Researcher: The target is ubiquitin-related modifier 1 homolog from Heterotrichida: MIQVFVDFSGGLEDLFGRQKELQLNIEEMSLRQLVFHLKDKHLQMKPELFVTGDGLRPGIIVLVNDTDWELIGKDLYQVQGQDRISFISTLHGG

The starting nanobody, numbered sequentially, is: QVKLQESGGGLVQPGGSLRLSCASSVPISSFVYMGWYRQAPGKQRELVAGINSRGRAGYADSVKGRFTISRDDAKNTVFLQMNSLTTEDTAVYYCNALLRVGDSYYEYWGQGTQVTVSS

Co-folded model of the target and the binder:
Amino acid sequence: MIQVFVDFSGGLEDLFGRQKELQLNIEEMSLRQLVFHLKDKHLQMKPELFVTGDGLRPGIIVLVNDTDWELIGKDLYQVQGQDRISFISTLHGG
Amino acid sequence: QVKLQESGGGLVQPGGSLRLSCASSVPISSFVYMGWYRQAPGKQRELVAGINSRGRAGYADSVKGRFTISRDDAKNTVFLQMNSLTTEDTAVYYCNALLRVGDSYYEYWGQGTQVTVSS
């Protein structure tokens, strides 16, 4: 079991019962597996706004310890203990 | 209000180097994350490199070992040093930044700078 911290921003927290942060104790898993773990165990409404098709809804930014997941293996990144994973729906500035 | 301005693009021969700059109108310490994307004709925009507020950098596999992202908070500027360029690196390069304001994240983009690698 590893401990990780997951947070949600930009309205995504509404899908999770208005929780901005979850502290999870999970088995070793990939980020893809974590996305579906969150969908299956923690998501409370409107699953199509979090996952579509076979993965995370396009347009959600995923940071692992403030690094974009696309730079560290995306779906295949192996989650580490004490990781902070942020799921963010953004607004365009300016 | 927030403006990002890229510079340093141009024409270079294969094997050459360029350094791109992204100047911010606000302190770059305000951004959670800054990154460089590129878009070649007929292709989707792709993330090339990123750097977080703590200075941790990451790179796409296609540029690892050749490109280096860095930041200079005193100059409000992020740089992309591009070495050993190939024709596959030809693209418009865009600077991107992510700003957190309260519970919201705002994404900002520069206008882009053209990099052309041609013999």

Modeller: All structures and binding changes here are computational predictions, not measurements.

Researcher: What do G58A and E107M do to the nanobody?

Modeller: They are predicted to be tolerated, without gain, so the starting sequence remains the working design. In CDR2, alanine rests against target L71, which glycine only grazed. In CDR3, methionine keeps the backbone hydrogen bond to target G93, but loses the one to L91 and the contact with T90.

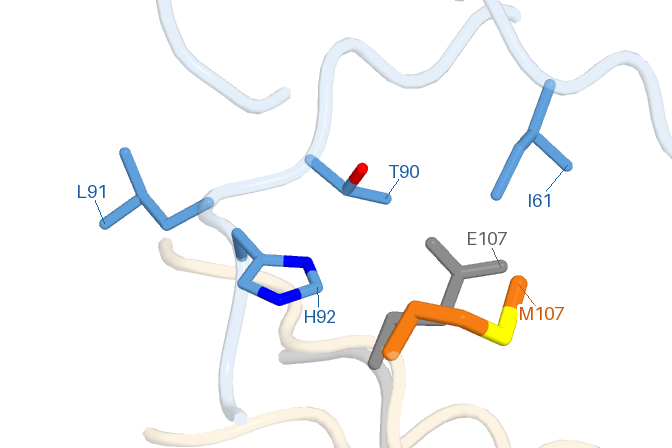
E107M is shown near target T90 and L91, with the old side chain gray, the new one orange and target residues blue. Only one of the repeated predictions is pictured each time, with dashes for its possible hydrogen bonds; the text goes by what most predictions agree on, which may be fewer bonds.

Researcher: What about Y106S with Y108S?

Modeller: This variant is a poorer predicted binder. Both CDR3 tyrosines lie against target G93, and Y106 also meets target L91. Small serines may not cover that tail, but the variant cannot be placed reliably, so its contacts are unknown.

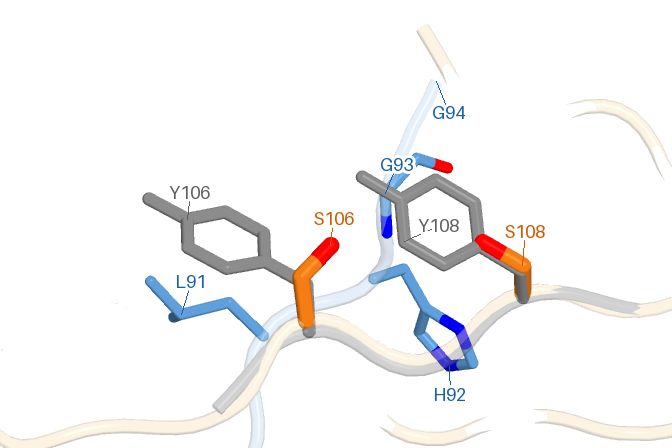
Y106S and Y108S are overlaid on the earlier design's pose, near target L91 through G94.

Researcher: And Y33R with V101I?

Modeller: The pair is predicted to be highly advantageous, and this becomes the working design. In CDR1, tyrosine simply leaned on target D68, whereas arginine keeps that contact and adds a salt bridge. Binder position 101 has no stable contact either way, so charge pairing is the likelier cause, though neither replacement is tested alone.

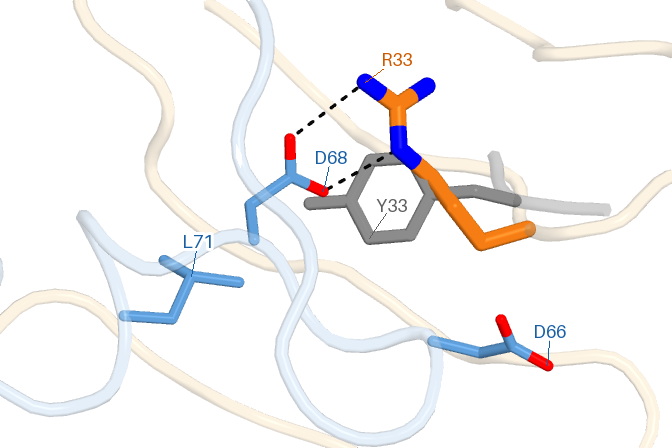
Y33R appears beside target D66, D68 and L71.

Researcher: How do R54F and Y105R fare?

Modeller: Predicted binding is far worse. In CDR2, phenylalanine gives up a salt bridge to target D66 and a hydrogen bond to the N65 backbone. In CDR3, arginine pairs with target D7 and still touches I88, but loses tyrosine's contact with S9 and backbone bond to L91. The new charge pair apparently cannot compensate.

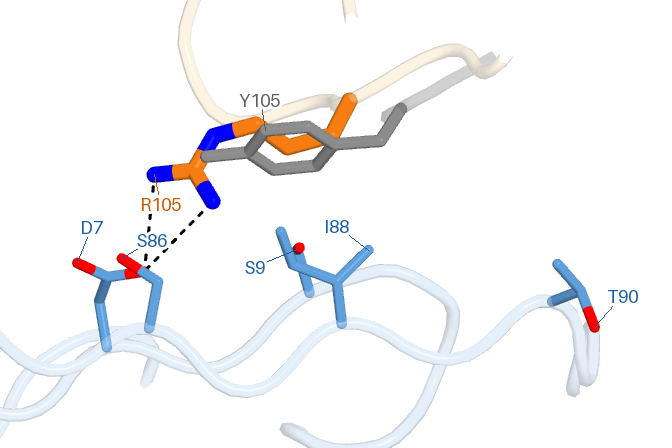
Y105R is drawn with target D7, S9 and I88.

Researcher: What happens with N52Q and Y105H?

Modeller: They are predicted to be severely damaging. In CDR2, the longer glutamine stays against target D66 but hydrogen-bonds to T67 instead of the N65 backbone. Histidine retains the contacts with target I88 and L91 and hydrogen-bonds to S9. Asparagine's reach or tyrosine's larger ring may matter more than these new bonds.

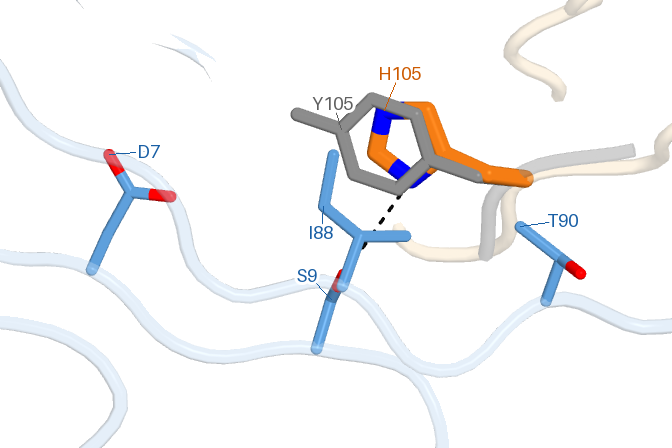
Y105H sits near target S9, I88 and T90.

Researcher: And N52G with Y59R?

Modeller: That variant is predicted to bind worse. Glycine loses asparagine's hold on target N65 and D66, and binder V32 also loses contact with that aspartate. Binder position 59 only brushes target L71 with either side chain, which points toward the missing asparagine.

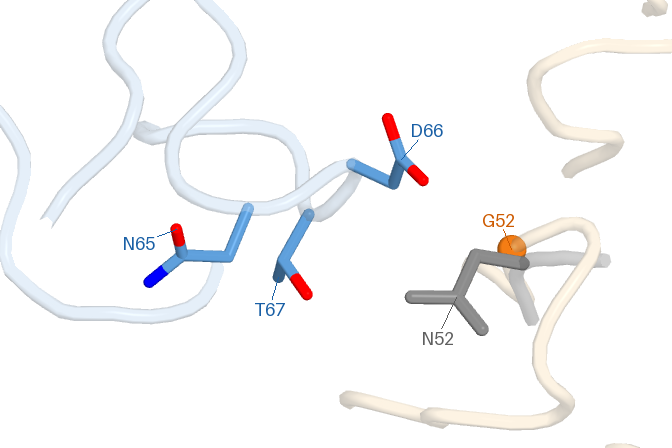
N52G is shown with target N65, D66 and T67.

Researcher: What follows from S104D and E107L?

Modeller: Predicted binding is about the same. Aspartate drops serine's faint contact with target L91. Leucine exchanges backbone bonds to target L91 and G93 for hydrophobic contact with I61, possibly an even trade.

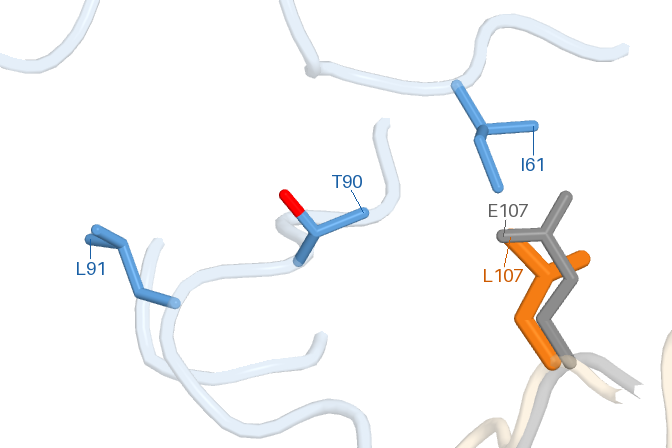
E107L appears alongside target I61, T90 and L91.

Researcher: How about D103L with Y105I?

Modeller: The result is a poorer predicted binder. In CDR3, leucine still touches target K20 but cannot form aspartate's salt bridge. Isoleucine meets target I88 and makes a backbone hydrogen bond to S9, but binder positions 105 to 107 lose their links to target L91. New packing of binder L98 against target I61 and L63 seems insufficient.

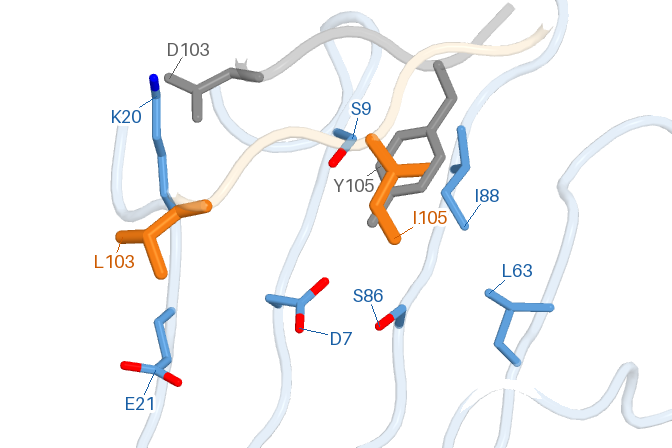
Y105I and D103L are drawn near target S9, K20 and I88.

Researcher: What do V32R and R54H change?

Modeller: Together they are predicted to be neutral. In CDR1, valine merely touched target D66, while arginine forms a salt bridge with it, lies against L63 and hydrogen-bonds to S86. Histidine loses the bonds binder R54 made to target N65 and D66, so the salt bridge effectively changes loops.

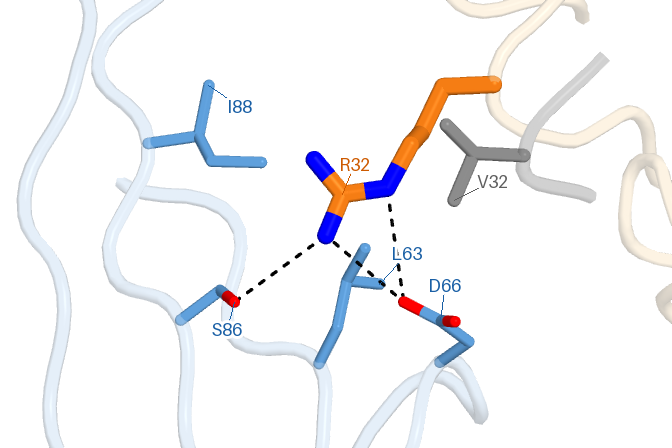
V32R is shown among target L63, D66 and S86.

Researcher: And R54I with Y59F?

Modeller: These are predicted to be tolerated, without benefit. Isoleucine loses the bonds to target N65 and D66, and phenylalanine skims target L71 as tyrosine did. Binder R54 therefore looks dispensable, which casts suspicion on Y105R in the earlier pairing with R54F.

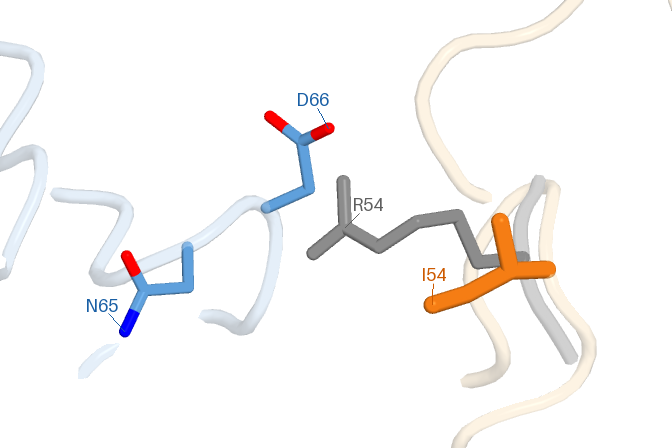
R54I appears next to target N65 and D66.

Researcher: What if V32R comes with Y106L?

Modeller: Predicted binding hardly moves. Arginine again engages target L63, D66 and S86, while leucine keeps target L91 but loses G93. As in the other V32R variant, binder L98 gains contact with target I61, and binder D103 loses its packing against target K20. Gains and losses may cancel.

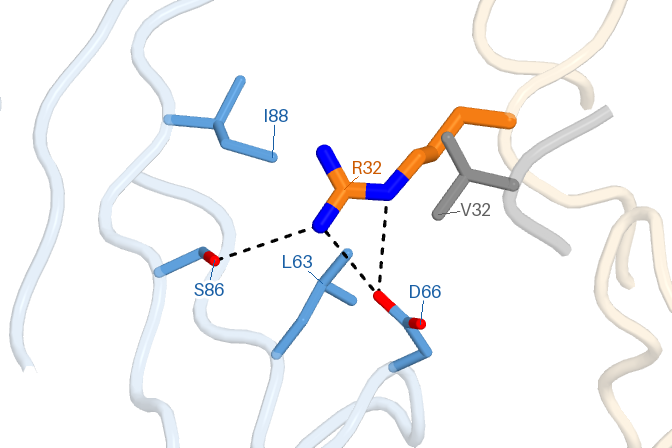
V32R is pictured with target L63, D66, S86 and I88.

Researcher: How does D103Y with Y105I do?

Modeller: It is predicted to be damaging. The new tyrosine lies against target K20 and E21 without the salt bridge, and isoleucine again loses the backbone bond to target L91. Binder R100 gains a salt bridge to target D7, and binder L98 reaches target I61 and L63, apparently without making up the difference.

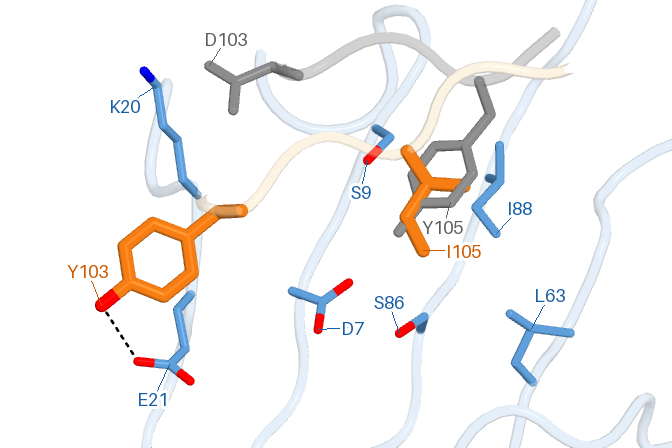
Y105I and D103Y are shown with target S9, K20, E21 and I88.

Researcher: What about G58A with S104E?

Modeller: This is a better predicted binder and becomes the working design. Alanine again settles against target L71. Glutamate meets target L91 more fully than serine did and hydrogen-bonds to the G10 backbone, despite the like charge of target E13 nearby. Neither replacement can be credited alone.

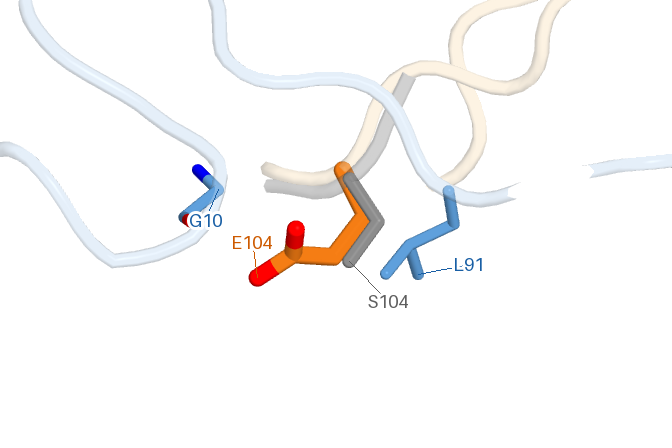
S104E is drawn beside target G10 and L91.

Researcher: And R56V with L99R?

Modeller: The variant is predicted to bind better, and both replacements are carried forward. In CDR2, valine grazes target T67, where arginine had no lasting contact. Position 99 in CDR3 has no stable partner before or after. Binder R54 regains its hydrogen bond to the target N65 backbone, but the contacts do not clearly explain the gain.

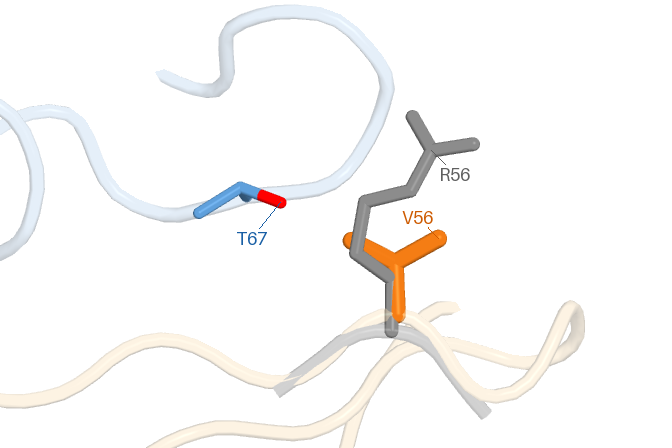
R56V appears near target T67.

Researcher: What comes of Y59L and Y105E?

Modeller: Predicted binding worsens. Leucine, like tyrosine, scarcely reaches target L71. Glutamate preserves the contact with target I88 and the backbone bond to L91 but loses S9, suggesting that tyrosine's ring contributes beyond the backbone pairing.

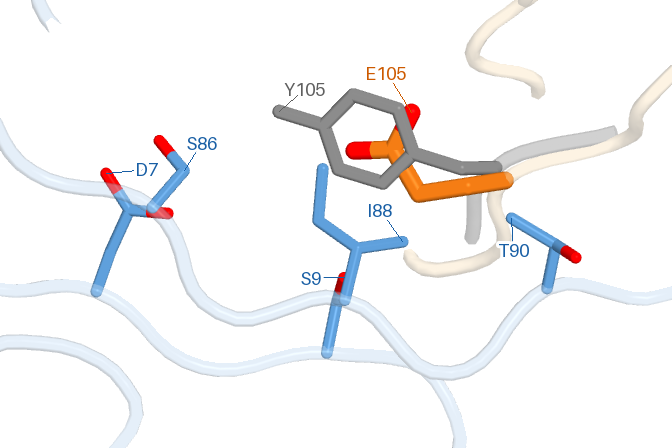
Y105E is shown near target D7, S9 and I88.

Researcher: How about E104D with E107L?

Modeller: Both together are predicted to be tolerated, leaving the working design unchanged. The shorter aspartate still touches target L91 but loses the G10 bond and the proximity to E13. Leucine adds target I61 while preserving glutamate's contacts with T90 and L91.

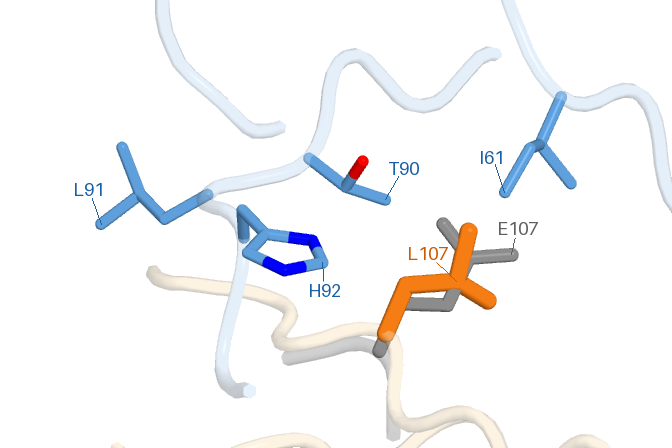
E107L is pictured with target I61, T90, L91 and H92.

Researcher: And I101V with E104G?

Modeller: There is no appreciable predicted change, so neither is kept. Binder position 101 still lacks a stable contact. Glycine loses target G10 and L91 but also removes possible repulsion from E13, so binder E104 appears inessential.

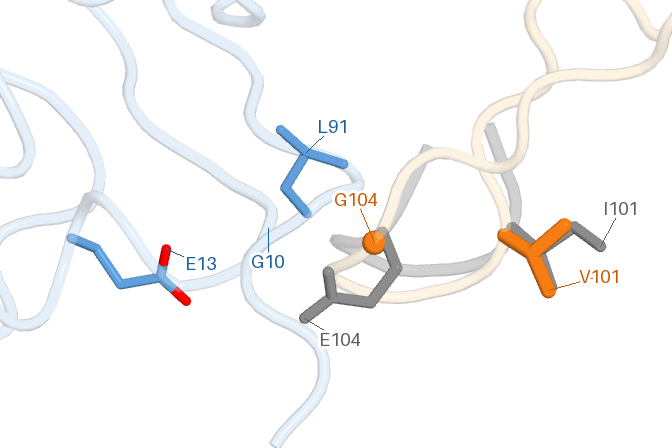
E104G and I101V are drawn with target G10, E13 and L91.

Researcher: Which design is best overall?

Modeller: The one carrying Y33R, R56V, G58A, L99R, V101I and S104E is predicted to bind far better than the start, with a confidently modelled interface: QVKLQESGGGLVQPGGSLRLSCASSVPISSFVRMGWYRQAPGKQRELVAGINSRGVAAYADSVKGRFTISRDDAKNTVFLQMNSLTTEDTAVYYCNALRRIGDEYYEYWGQGTQVTVSS

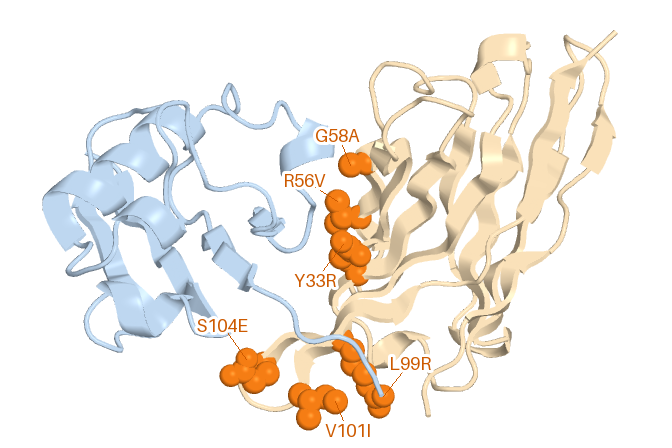
The final complex shows the target in pale blue and the binder in pale orange, with side chains changed from the start as orange spheres.

Researcher: What does this target want from a binder?

Modeller: The predictions favor arginine at binder position 33, facing target D68, and asparagine at 52, reaching target N65 and D66. Binder L47 and A58 offer nonpolar surfaces to target L71. In CDR3, they favor an acidic residue at 103 for target K20, tyrosine at 105 across target S9 and I88, backbone pairing with target L91, and bulky residues at 106 and 108 along the target's tail.

Binder positions 54, 104 and 107 look more permissive. The changes to avoid are replacing N52 or Y105, removing the charge at 103, and shrinking both 106 and 108 to serine, although each warning is inferred from paired replacements.